Student: How does a small protein grip an exposed strand, where backbone groups need hydrogen-bond partners and greasy side chains lie beside charged ones? That is the problem at this site on Toxin PIN from Leptospira.

The target is: MKFFIDAQLPRSLVELFKKKKIEALHVEDLPNGNKTSDSEIVKYCDSNQYILVTKDFDFLDSFLLRKNPARLLIITTGNIKNRELLMLFDQFLSIIVEEFNHENWIEISNEGLIIHSDK

The starting minibinder, our first parent sequence, is: NVEEEIIKVLKEGYKLIVTLRENTIRIHLAPADAPDDDPLATMVMPKEDVTEKSLENAIKLALEKVKELQQ

Co-folded model of the target and the binder:
């Protein structure tokens, strides 16, 4: 199971995923880096079976309207410190990985994890 | 308060199912007439974070999210 981390999220998330033995890629690692367009990000994620991790509601809108990206982890906490974001991922990542075996839309909120039905 | 949010869930035609795991609590929101194992949304929080306020906020948020999709 592989995660693709959007430009607005810290590279330190990649290190956290690696420590938990979960594959992750940050958009800066692509040839065009932060210049990679939204449509190219979605295409890359779906073609290579990455779960897109983002704060950008444009990707949520695309997921809801067109079912691309195929699997989405959306972060709705607003602006929190990177340390606080890492703590949320450290706390929830094992649950997130398990749920993405049969779900396509998960949200990290200030109130906790939300597992959505997209049916 | 928590009671008010539960009453709102019931009045809106939904139900809440609460499951306890080793380290987490799960609050499942489903249509009142649907199977308990097919929720529309599930809130997950660590047990140590559970307060009257966090439960109120979790129920309120779950209902808001589900209602957005029903429109």
């Amino acid at each position: 199971m592989k995660f693709f981390i959007d430009a607005q999220l810290p590279r330190s998330l990649v290190e956290l995923f690696k420590k938990k033995k979960i594959e992750a890629l940050h958009v800066e690692d692509l040839p065009n880096g932060n210049k990679t367009s939204d449509s190219e990000i979605v295409k890359y994620c779906d073609s290579n079976q990455y779960i897109l991790v983002t704060k950008d509601f444009d990707f949520l809108d695309s997921f809801l309207l067109r079912k691309n990206p195929a699997r989405l982890l959306i972060i709705t906490t607003g602006n929190i410190k990177n340390r606080e974001l890492l703590m949320l991922f450290d706390q929830f990542l094992s649950i997130i990985v398990e749920e993405f075996n049969h779900e396509n839309w998960i949200e990290i909120s200030n109130e906790g994890l939300i597992i959505h039905s997209d049916k | 308060n928590v009671e008010e949010e539960i009453i709102k869930v019931l009045k809106e035609g939904y139900k809440l199912i609460v499951t306890l795991r080793e380290n987490t609590i799960r609050i499942h929101l489903a249509p009142a007439d649907a199977p308990d194992d097919d929720p529309l949304a599930t809130m997950v929080m660590p047990k140590e974070d559970v307060t009257e306020k966090s439960l109120e906020n979790a129920i309120k948020l779950a209902l808001e999210k589900v209602k957005e999709l029903q429109q």

Tutor: The binder's third strand pairs with that strand, with backbone hydrogen bonds from L40, T42 and V44 to target S117, I115 and L113. Its second helix and second strand add side-chain contacts. All structures and binding outcomes here are predictions, with no measurements behind them.

Student: What's the predicted effect of binder replacement M43Q on binding?

Tutor: Strongly negative. M43, on the pairing strand, rests against target I114. With glutamine, no reliable bound arrangement emerges, which suggests that a polar amide is a poor partner for that hydrocarbon surface.

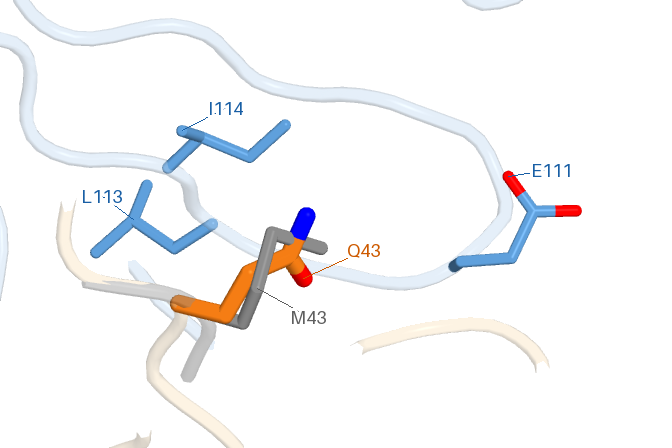
M43Q near target E111, L113 and I114, with the old side chain gray, the new one orange and target residues blue. Each close-up shows one of several predicted models, with close polar atoms joined by dashes; some don't hold up in repeat predictions, and the text doesn't count them.

Student: Does K65H, in the second helix, sacrifice binding strength?

Tutor: Yes, a great deal of predicted strength. K65 forms a salt bridge with target E107 and lies against I114 and H116. Histidine keeps only the H116 contact, probably lacking lysine's reach, and binder L61 loses touch with target E111.

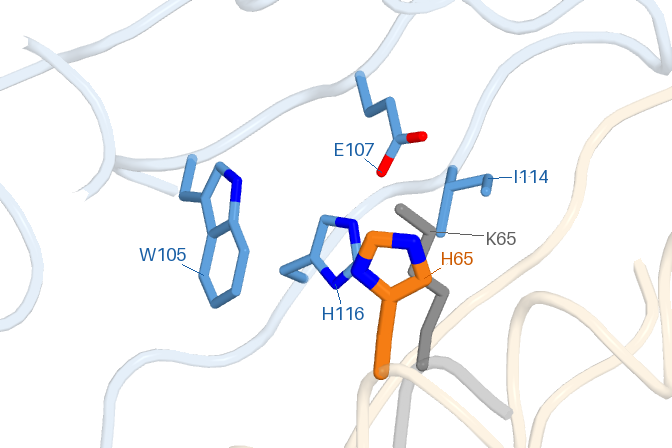
K65H with target W105, E107, I114 and H116.

Student: Is the L40T variant an upgrade or a downgrade?

Tutor: A large predicted downgrade. Both residues make the same backbone hydrogen bond to target S117, so the contacts leave the loss unexplained.

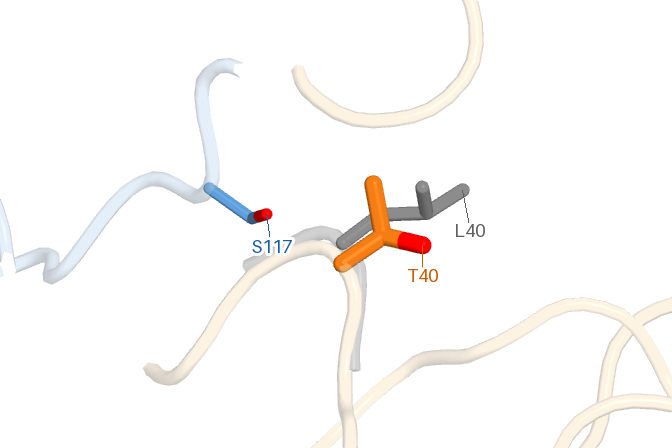
L40T beside target S117.

Student: What does K65E do to binding?

Tutor: Its computed effect is neutral. Glutamate gives up lysine's contacts and puts a negative charge near target E107, while binder M43 loses target I114. That sounds costly, and the contacts don't explain the tolerance. It does warn against blaming histidine's result on the missing salt bridge alone.

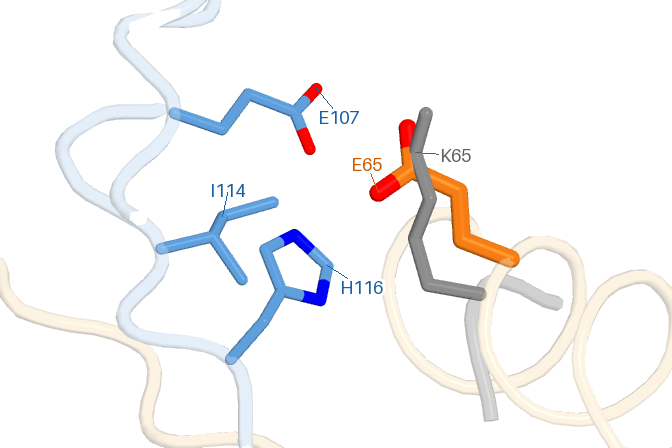
K65E with target E107, I114 and H116.

Student: Does R26K, on the second strand, cost binding strength?

Tutor: Yes, predicted strength falls. Lysine retains arginine's salt bridge to target E99, but binder N57 loses contact with target E111. Conserving a charge evidently doesn't guarantee an equivalent interface.

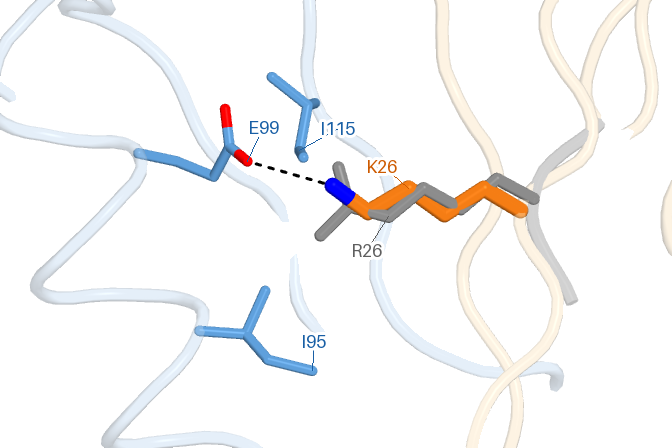
R26K near target I95, E99 and I115.

Student: Is L61R a step up or down?

Tutor: A long step down in modelled binding. L61, in the second helix, sits against target E111 and I114. Arginine keeps I114, hydrogen-bonds to target T76 and forms a salt bridge with E107, while binder K65 loses its own bridge there. The new polar contacts may not repay the cost of drawing a charge out of water.

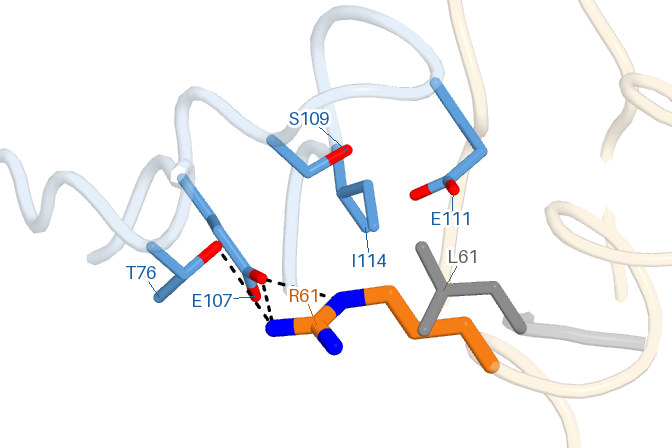
L61R among target T76, E107, E111 and I114.

Student: What's the expected effect of A41T?

Tutor: Negative. On the pairing strand, A41 only grazes target I114 and I115. Threonine brushes H116 as well but settles against none of them, and binder N57 loses target E111. It seems to add polarity without useful packing.

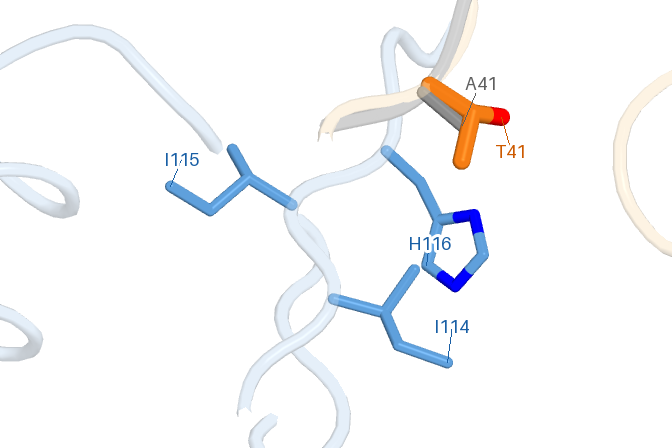
A41T beside target I114, I115 and H116.

Student: Does V44F sacrifice strength?

Tutor: Yes, the predicted loss is severe. V44 hydrogen-bonds to the backbone of target L113 and nestles against L113 and I115. With phenylalanine, the binder cannot be placed with confidence. The ring is probably too bulky to let the strands pair.

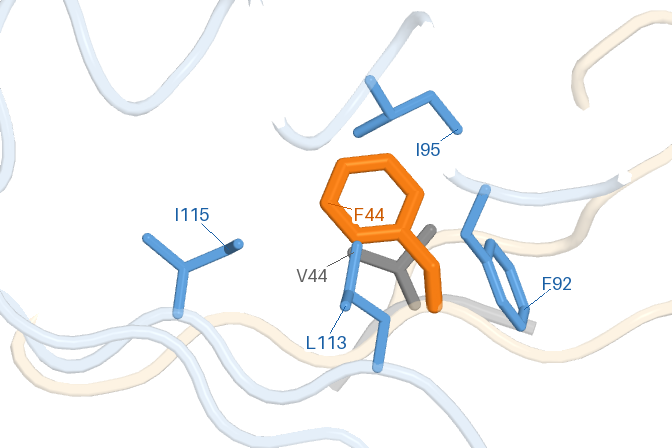
V44F among target F92, I95, L113 and I115.

Student: Is A41I an upgrade or a downgrade?

Tutor: A predicted upgrade, and this variant becomes the parent sequence. Where alanine hardly reaches the target, isoleucine packs against I114 and H116. Threonine is similarly branched, so the benefit likely comes from the larger, wholly nonpolar surface.

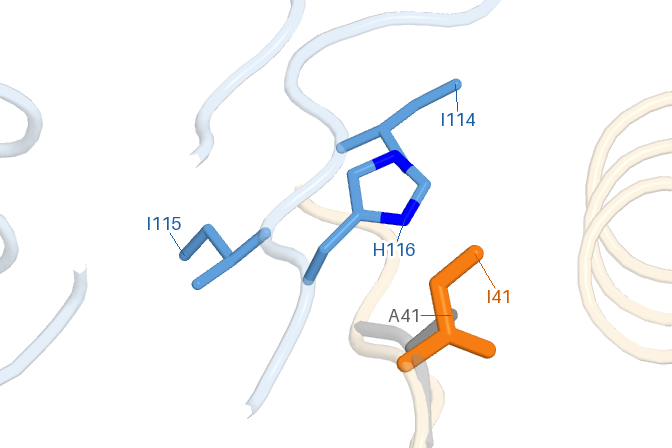
A41I beside target I114, I115 and H116.

Student: On that parent, what's the effect of L61V?

Tutor: Neutral, as modelled, so L61 stays. The shorter valine keeps target E111 but loses I114, and binder N57 loses E111. Gained contacts, from binder L40 to target K119 and binder K65 to target I114, may compensate.

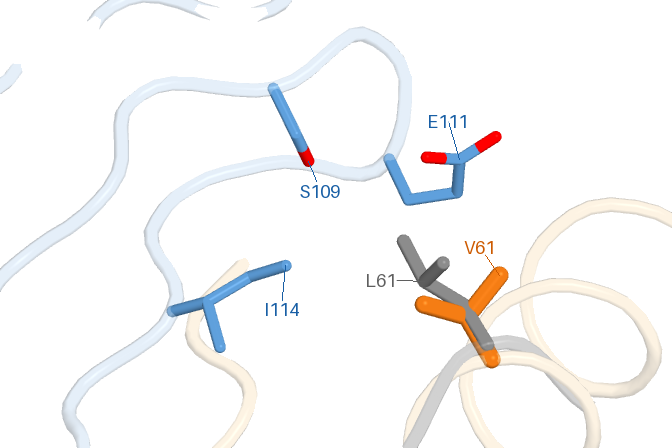
L61V near target S109, E111 and I114.

Student: Does A58W give up any binding strength?

Tutor: Yes, predicted binding drops sharply. A58, in the second helix, just skims target E111. Tryptophan presses against E111 and G112, but binder L61 loses target I114. The large ring may wedge the helix away from that hydrophobic contact.

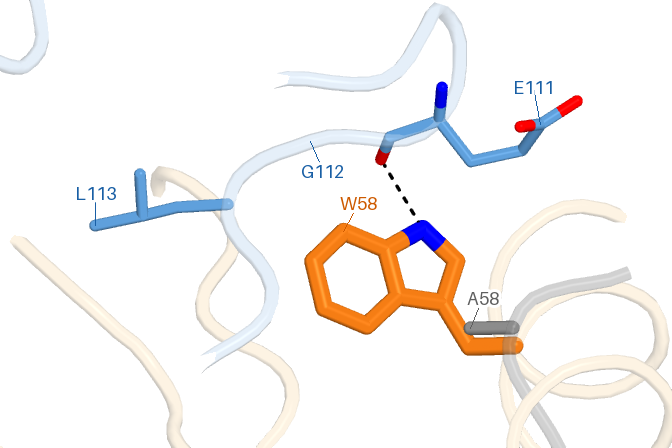
A58W with target E111, G112 and L113.

Student: Does R26Y move binding up or down?

Tutor: Neither; the prediction is a sideways move, and R26 stays. Tyrosine trades the salt bridge with target E99 for packing against I95. Binder T42 gains packing on target I115, while binder I41 and V44 lose I114 and I115, respectively. Gains and losses appear to cancel.

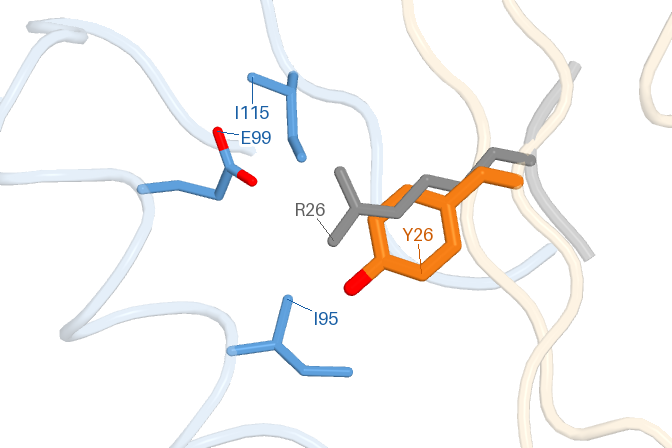
R26Y near target I95, E99 and I115.

Student: What's the predicted effect of P39S?

Tutor: Neutral. Proline and serine alike make only glancing contact with target S117 from this binder loop. Binder T42 gains packing against target I115, but the parent sequence is unchanged.

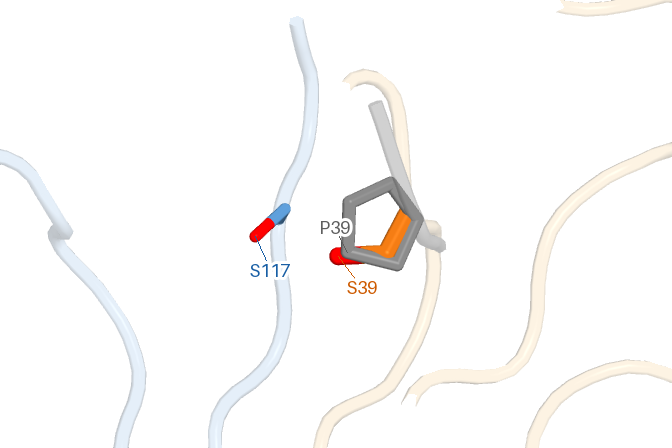
P39S beside target S117.

Student: Does L40V sacrifice binding strength?

Tutor: No, computed strength is preserved, though the parent keeps leucine. The backbone bond to target S117 persists, and binder T42 again picks up packing on target I115. Valine is shaped much like threonine, so threonine's hydroxyl may be the trouble in L40T, although those variants have different parents.

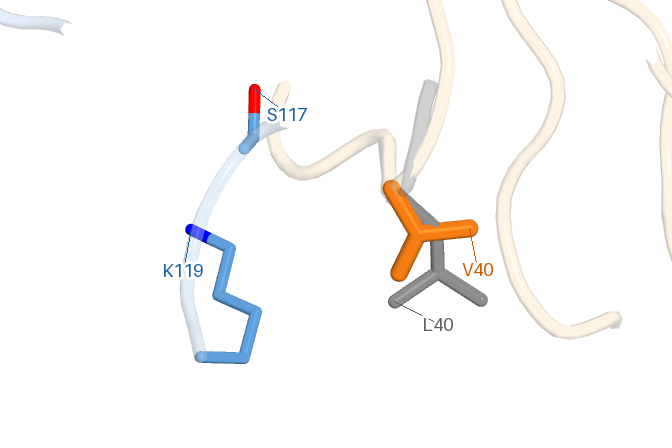
L40V with target S117 and K119.

Student: Is P46M an upgrade or a downgrade?

Tutor: An upgrade in predicted binding, so it joins A41I in the parent sequence. Both residues lie against target helix residues Q91 and F92 from the binder's third strand. The unchanged partners don't explain the gain. Flexible methionine might fit the aromatic ring better, or removing proline might relax the strand.

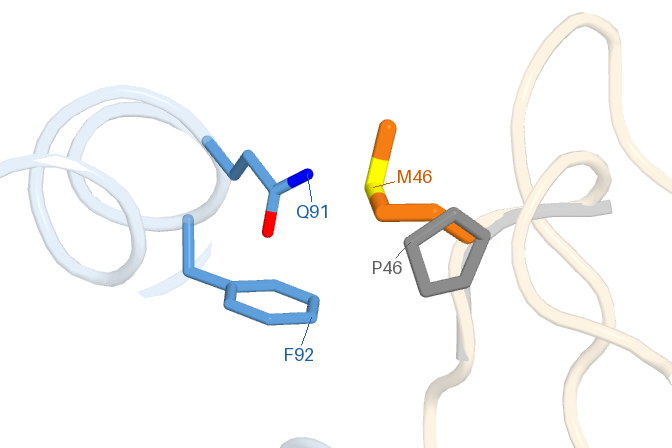
P46M with target Q91 and F92.

Student: How does I41L affect binding?

Tutor: The expected effect is neutral, and I41 stays. Leucine covers the same target residues, I114 and H116. Binder M43 gains target E111, while binder D38 and K65 lose target K119 and H116, respectively. Nonpolar bulk seems to matter more here than the exact branching.

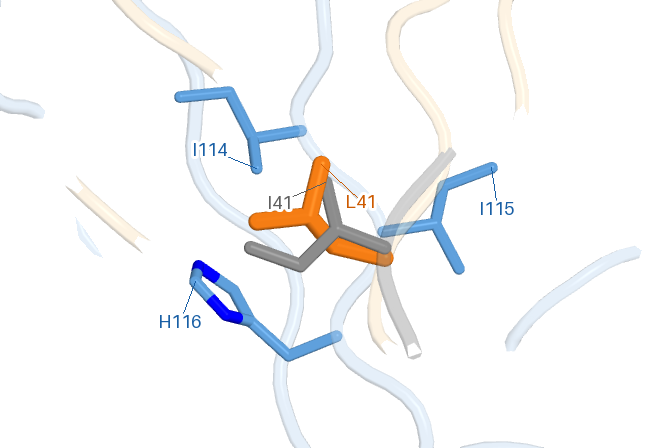
I41L beside target I114, I115 and H116.

Student: Does L69A sacrifice binding strength?

Tutor: No, predicted strength improves, and the replacement is kept. L69, near the end of the second helix, leans on target W105, whereas alanine has no lasting target contact. Binder M43 gains target E111 and binder D38 loses target K119, but both shifts also accompany the neutral I41L, so they don't explain the gain. Perhaps a smaller side chain lets the helix settle more comfortably.

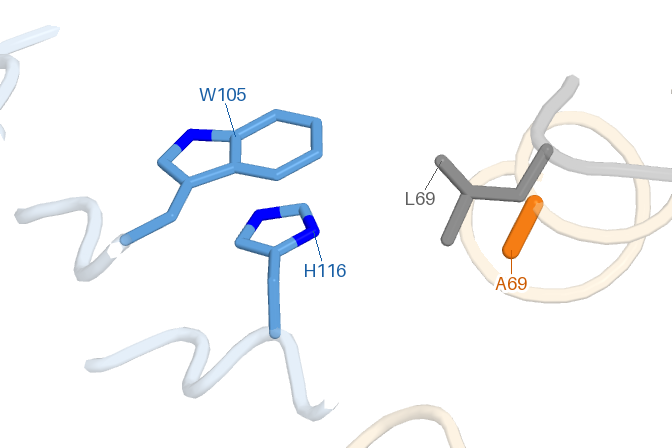
L69A near target W105 and H116.

Student: Which design is best overall?

Tutor: The one carrying A41I, P46M and L69A. It is predicted to bind far better than the starting design, and its interface is modelled with confidence.

Its sequence is: NVEEEIIKVLKEGYKLIVTLRENTIRIHLAPADAPDDDPLITMVMMKEDVTEKSLENAIKLALEKVKEAQQ

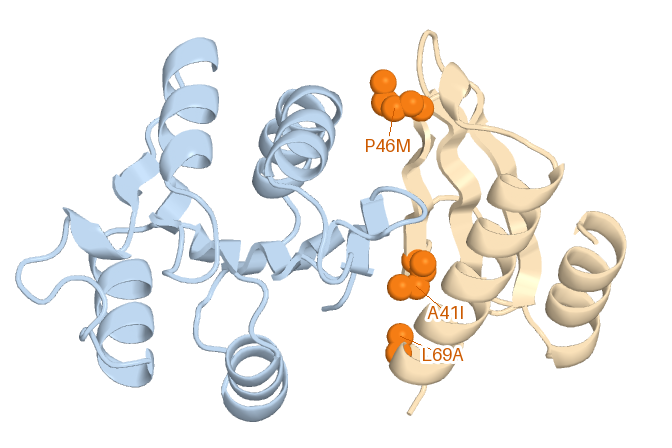
The final complex, with the target pale blue, the binder pale orange and the side chains from A41I, P46M and L69A as orange spheres.

Student: So what does this target want from a binder?

Tutor: The predictions favor a paired strand, with the backbone of binder positions 40, 42 and 44 bonded to target S117, I115 and L113, and nonpolar side chains along it. On the binder, that means leucine or valine at 40, isoleucine or leucine at 41, methionine at 43, compact valine at 44 and methionine at 46. Target I114 is the hub, touched by binder I41, M43, L61 and K65.

Around that strand, they favor leucine or valine at binder position 61 and small alanine at 58 and 69. Binder R26 and K65 supply salt bridges to target E99 and E107, yet neither bridge looks essential: tyrosine at 26 and glutamate at 65 hold level, although lysine at 26 and histidine at 65 do not.

The predictions argue against polar replacements at binder positions 40, 41 and 43, arginine at 61, and large aromatic rings at 44 and 58. Added contact appears to help only when it suits the local chemistry and leaves the neighboring packing intact.